Mutating a nanobody against a Pseudomonas DUF3077 protein

The nanobody covers a largely helical surface of its target, a DUF3077 domain-containing protein from an unclassified Pseudomonas. Small alanines lie there among methionine, leucine and aromatic side chains, with polar and charged residues nearby. All structures and binding effects here are predicted rather than measured, and may be mistaken.

Target sequence: MSDISELETAGVTSFARCGDGEHRLFSINPHIPANVALEYASMLQNCASQLMLDAAMGEGERHIAWAAFYMGEMAAAIVDDVSIRNPSLP

Starting nanobody: QVQLQESGGGLVQAGGSLRLSCAASGNIYSIGLIGWYRQAPGKEREFVAAIAINGTPVYADSVKGRFTISRDNAKNTVYLQMNSLKPEDTAVYYCASLLDSYWGQGTQVTVSS

The predicted pose of the binder on its target:
């Protein structure tokens, strides 16, 4: 039962803060295999990193910076939701 | 509304280290994407490093391997650890909120030979 392929998303992590930070619009769906969810999170984070560079290097309009922020937020929520069921993850 | 305050600058000899801090106040998204920039006299401002709220960093090639950006979300503070400093790192260092385009006042870093 320590095999990552047996783990799933818990479905308890919410994200997309709004209002004065009191609300979150989205949550992670439960029962997604962890390897599938983490692969998606990795792709989101790779995109976010490139958009961060683009925004920071003066390519950017504010919407590029916001896109990087939103993708990073989604990736973090996925990792957090999987990590609830596997405390040995870093 | 958002205020960014840099600290930790100073005079250091080549090969030395400094840690800069960027303390933020304002709304909770003000530190969502924080970047460090620097400007030497007579030169254009250049990107140094940035960090997302989840801790993911990106670096300019000129500092990769020597500088480390990090954050403490409980304190709303972003740090820039600068190691192996060179005279060409001499500049005023600014932190900026990339989501809101707010800038700090800057902190001087001077690296002597």

Numbering is sequential along each chain, not by an antibody scheme. Every mutation is in the binder and is made on the template, the best design so far.

Is combining tyrosine 29 to serine, leucine 33 to isoleucine and leucine 98 to arginine neutral for binding?

Result: No, it is predicted to be very detrimental. In the template, Tyr29 and Leu33 of CDR1 cover target Trp66, Met52 and Ala65, while Leu98 of CDR3 meets target Ala56. The variant cannot be placed reliably, perhaps because it removes a ring and brings charge to a nonpolar patch.

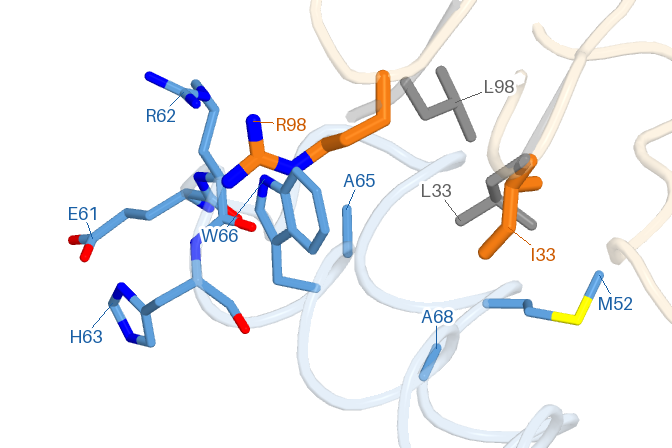
Leucine 98 to arginine and leucine 33 to isoleucine are overlaid on the template's pose, with old side chains gray, new ones orange, and target residues including Met52, Arg62 and Trp66 blue. Here and below, any dashes link polar atoms that lie close in one sampled model; only those that persist from model to model count as bonds in the text.

How do leucine 33 to valine, valine 58 to proline and leucine 99 to proline affect complex formation?

Result: It is predicted to be disfavoured, with no dependable pose. Leu99 in CDR3 normally lies against target Ala65, Trp66 and Phe69 and makes backbone hydrogen bonds to Arg62 and Trp66. Proline might disrupt these, though the other mutations could also be responsible.

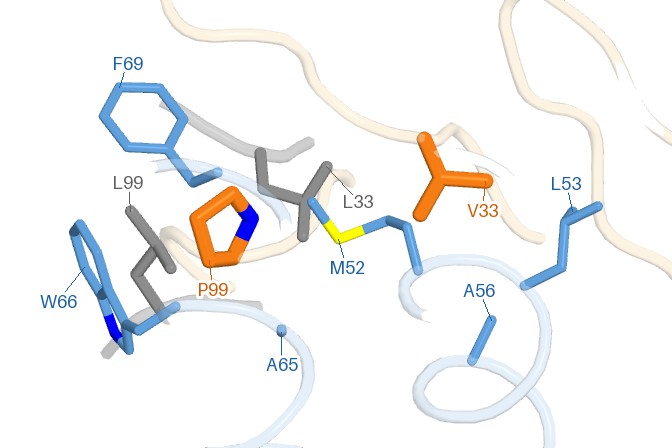
Leucine 99 to proline and leucine 33 to valine appear with target Met52, Ala65 and Trp66.

Is it true that threonine 56 to leucine leaves binding unaffected?

Result: No, predicted binding rises. In CDR2, Thr56 only grazes the target, whereas leucine settles against its Gln45, Ala48 and Met52. The longer, nonpolar side chain probably covers this helix better. This variant becomes the template.

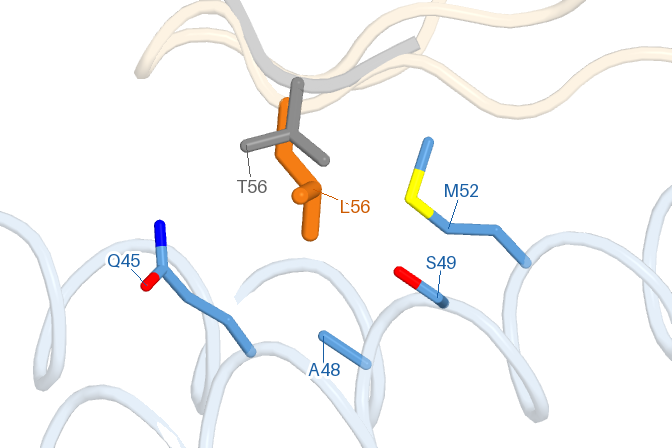
Threonine 56 to leucine is shown with target Gln45, Ala48, Ser49 and Met52.

What happens to binding in the isoleucine 51 to tyrosine variant?

Result: It is expected to fall sharply. Ile51 in CDR2 merely brushes target Met52, and the variant's placement is uncertain, so contacts do not explain the loss.

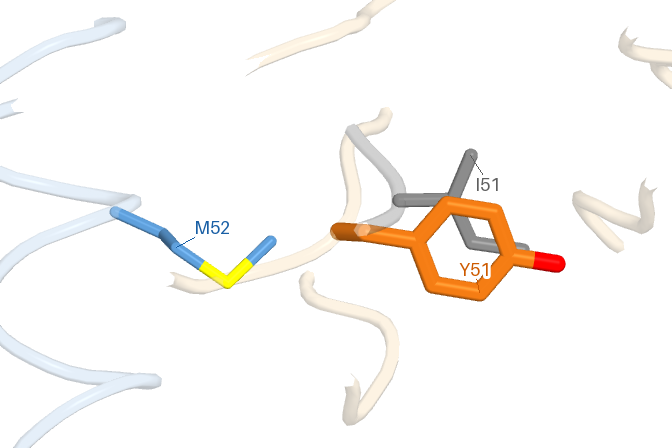
Isoleucine 51 to tyrosine is overlaid on the template's pose near target Met52.

Could leucine 33 to phenylalanine, alanine 52 to isoleucine and isoleucine 53 to glutamate give a tighter hold?

Result: Yes, the modelled hold is tighter. Phe33 keeps target Met52 and Ala65 and adds Ala55. In CDR2, Ile52 reaches beyond target Met52 to Ala68 and Phe69, while Glu53 stays against Phe69 and gains a salt bridge to target Arg17. Elsewhere, binder Ile28 picks up target Asp20 and Gly21, while binder Tyr37, Phe47 and Leu56 lose some packing. Fuller nonpolar coverage and charge pairing may both help, but no single mutation can take the credit. All three enter the template.

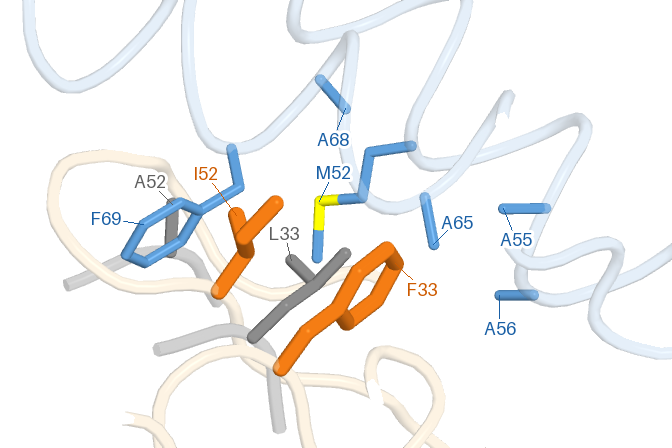
Leucine 33 to phenylalanine and alanine 52 to isoleucine appear with target Met52, Ala55, Ala68 and Phe69.

Are phenylalanine 33 to isoleucine, leucine 99 to threonine and serine 101 to tyrosine together a neutral change?

Result: No, they are computed to be strongly detrimental. No trustworthy pose emerges. Shrinking Phe33 and Leu99 plausibly uncovers target Ala65 and its neighbours, and tyrosine may crowd target Arg62, where Ser101 of CDR3 rests.

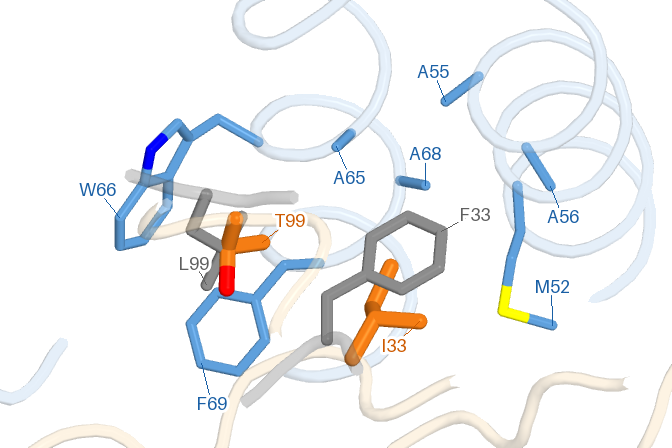
Leucine 99 to threonine and phenylalanine 33 to isoleucine appear with target Met52, Ala65, Trp66 and Phe69.

What does phenylalanine 33 to tyrosine do to complex formation?

Result: It is predicted to be heavily disfavoured. Tyr33 gains a hydrogen bond to the backbone of target Met52 but loses Ala55, and binder Ile52 leaves target Ala68 and Phe69. Accommodating a hydroxyl in this nonpolar spot seems to cost more than the bond returns.

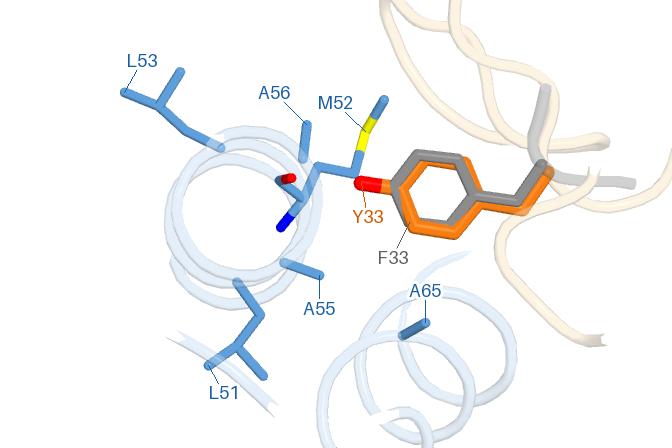
Phenylalanine 33 to tyrosine is shown with target Met52, Ala55 and Ala65.

Is it true that glycine 32 to phenylalanine, valine 58 to proline and leucine 98 to arginine leave binding unaffected?

Result: No, predicted binding drops steeply. In the template, Gly32 of CDR1 skims target Phe69, Val58 of CDR2 meets target Met52 and Leu53, and Leu98 covers target Ala56. Added bulk, backbone strain or charge could each interfere, but the variant has no reliable pose to inspect.

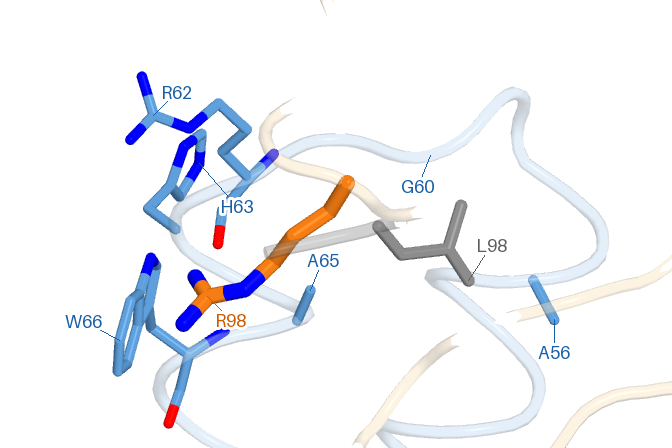
Leucine 98 to arginine is overlaid on the template's pose near target Ala56, Arg62 and Trp66.

What happens to binding with asparagine 54 to proline?

Result: It is expected to go far down, and the pose becomes uncertain. Asn54 in CDR2 lies against target Gly72 and Ala76 and makes a backbone hydrogen bond to Gln45. Proline's rigid ring may distort this loop.

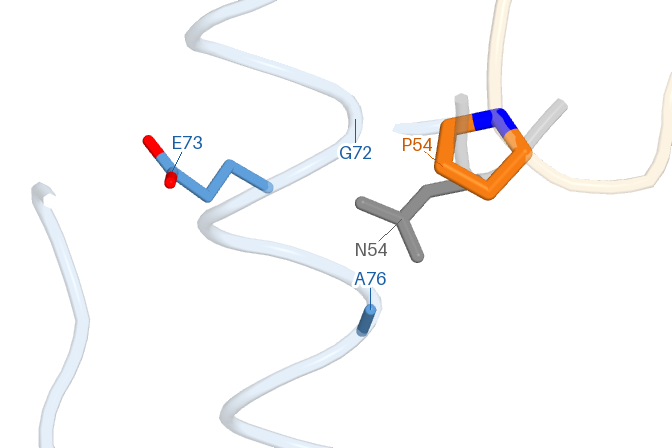
Asparagine 54 to proline is overlaid on the template's pose near target Gly72, Glu73 and Ala76.

Could glycine 55 to asparagine, leucine 56 to threonine and serine 101 to asparagine tighten the hold?

Result: No, the modelled hold is much looser. Positions 55 and 56 make only glancing contact before and after, while Asn101 gives up target Arg62. Binder Asn54 loses target Gly72, although framework Tyr37 regains packing with target Ala56. These modest shifts do not fully explain so large a loss.

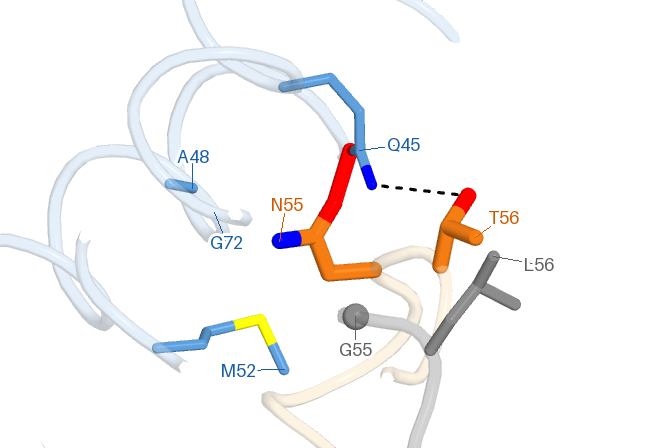
Glycine 55 to asparagine and leucine 56 to threonine appear with target Gln45, Ala48, Met52 and Gly72.

Is glycine 32 to asparagine neutral for binding?

Result: No, it is predicted to be highly detrimental. Gly32 hardly reaches target Phe69, yet the variant finds no convincing placement. Glycine's small size or backbone freedom may matter to CDR1.

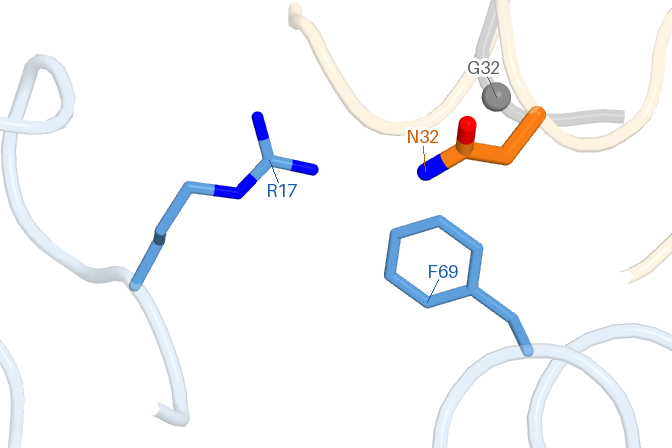
Glycine 32 to asparagine is overlaid on the template's pose near target Arg17 and Phe69.

How does alanine 50 to histidine affect complex formation?

Result: It is predicted to be strongly disfavoured. Ala50 in CDR2 lightly touches target Met52 and Ala56. A bulky polar ring may not fit there, though no reliable pose confirms this.

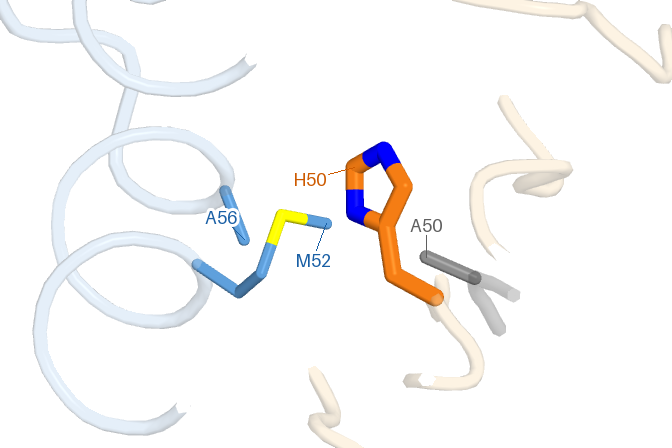
Alanine 50 to histidine is shown with target Met52 and Ala56.

Is it true that leucine 99 to tyrosine makes no difference?

Result: No, computed binding drops greatly. Leucine fits against target Ala65, Trp66 and Phe69, whereas the variant's position is unresolved. Despite the aromatic neighbours, tyrosine may be too large or too polar.

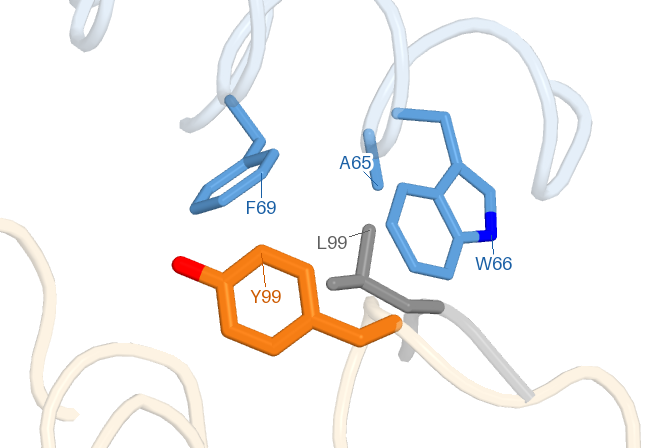
Leucine 99 to tyrosine is shown with target Ala65, Trp66 and Phe69.

What happens to binding in the asparagine 54 to serine variant?

Result: It is expected to go up. Ser54 keeps target Gly72 but drops Ala76 and the Gln45 hydrogen bond. Binder Leu56 gains target Ala48 and Met52, and Val58 gains target Ser49, while Ile52 loses target Ala68 and Leu99 its bond to target Arg62. A small residue without proline's rigidity may let CDR2 settle better. Ser54 joins the template.

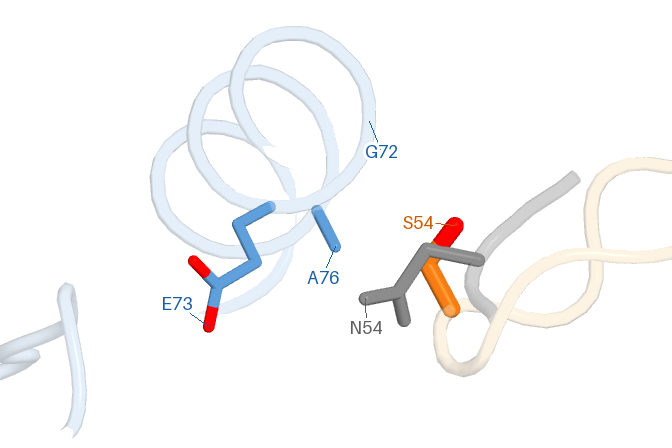
Asparagine 54 to serine is shown with target Gly72, Glu73 and Ala76.

Could tyrosine 29 to leucine, leucine 99 to valine and serine 101 to arginine give a tighter hold?

Result: No, the predicted hold is far looser, with no clear pose. Tyr29 and Leu99 both cover target Trp66 and Phe69, Tyr29 hydrogen-bonds to the backbone of target Arg17, and Ser101 bonds to target Arg62. The mutations may thin this packing and bring positive charges together.

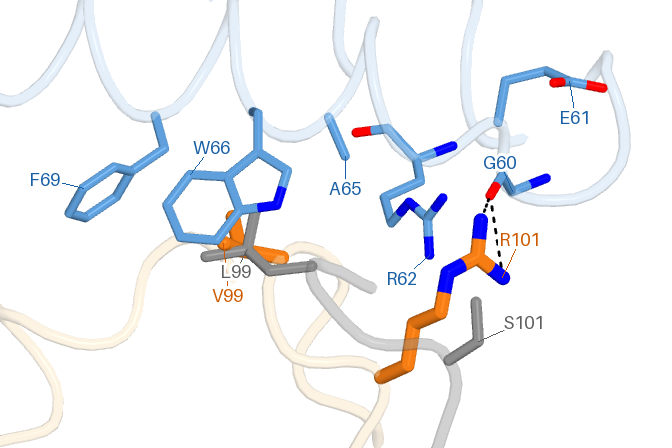
Leucine 99 to valine and serine 101 to arginine appear with target Arg62, Trp66 and Phe69.

Is glycine 32 to proline a neutral change?

Result: No, it is modelled as detrimental. Pro32 rests on target Phe69 and Leu99 recovers its bond to target Arg62. However, binder Ile28 loses target Asp20, and Tyr29 loses target Arg17 and Trp66, again suggesting that CDR1's shape depends on glycine.

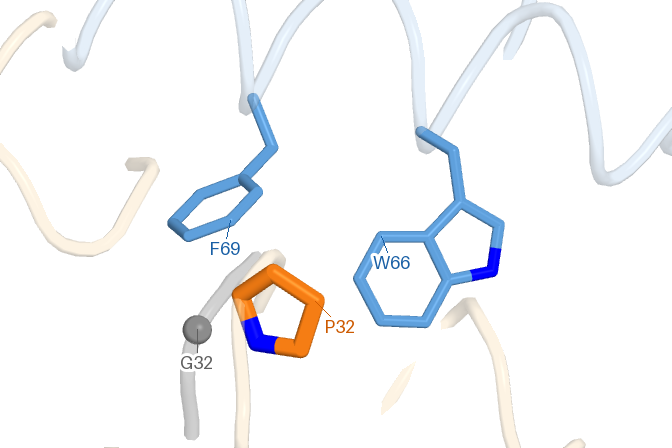
Glycine 32 to proline is shown with target Trp66 and Phe69.

What does aspartate 100 to proline do to complex formation?

Result: It is predicted to be greatly disfavoured. Asp100 in CDR3 only grazes target Arg62, and the variant cannot be positioned with confidence, so contacts explain little. Proline might disturb the backbone of neighbouring Leu99.

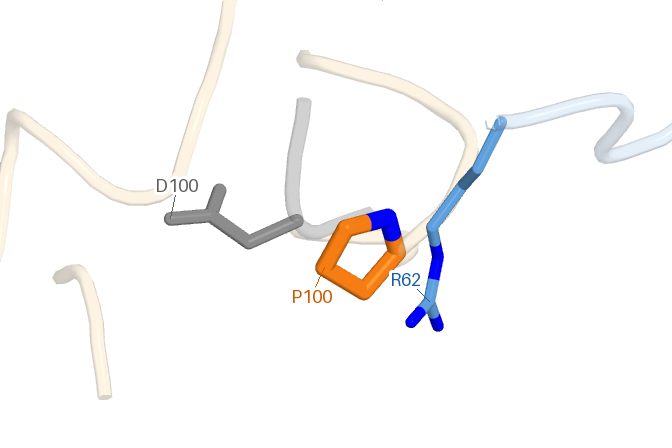
Aspartate 100 to proline is overlaid on the template's pose near target Arg62.

The best design overall carries Phe33, Ile52, Glu53, Ser54 and Leu56. It is predicted to bind far better than the starting nanobody, with a confidently modelled interface.

Final nanobody: QVQLQESGGGLVQAGGSLRLSCAASGNIYSIGFIGWYRQAPGKEREFVAAIIESGLPVYADSVKGRFTISRDNAKNTVYLQMNSLKPEDTAVYYCASLLDSYWGQGTQVTVSS

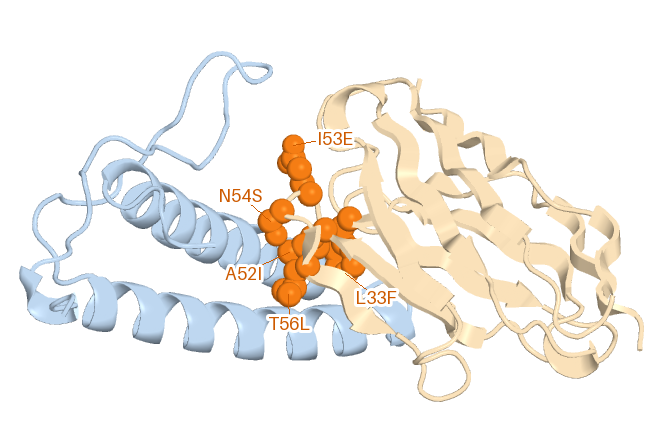
The final complex shows the target in pale blue, the binder in pale orange and the mutated side chains as orange spheres.

The predictions favour nonpolar coverage of the target's helices. Binder Phe33, Ile52, Leu56 and Val58 surround target Met52, framework Tyr37 and Phe47 join Leu98 over target Ala56, and binder Tyr29 and Leu99 cover target Trp66 and Phe69. Polar partners complete the interface, with binder Glu53 meeting target Arg17 and Ser101 meeting target Arg62.

They also favour keeping the binder small at Gly32, Ala50 and Ser54. They disfavour tyrosine at 33, 51 or 99 and proline at 32, 54 or 100. Arginine at 98 or 101 and smaller residues at 29, 33 or 99 look unpromising too, though that evidence comes only from combined mutations.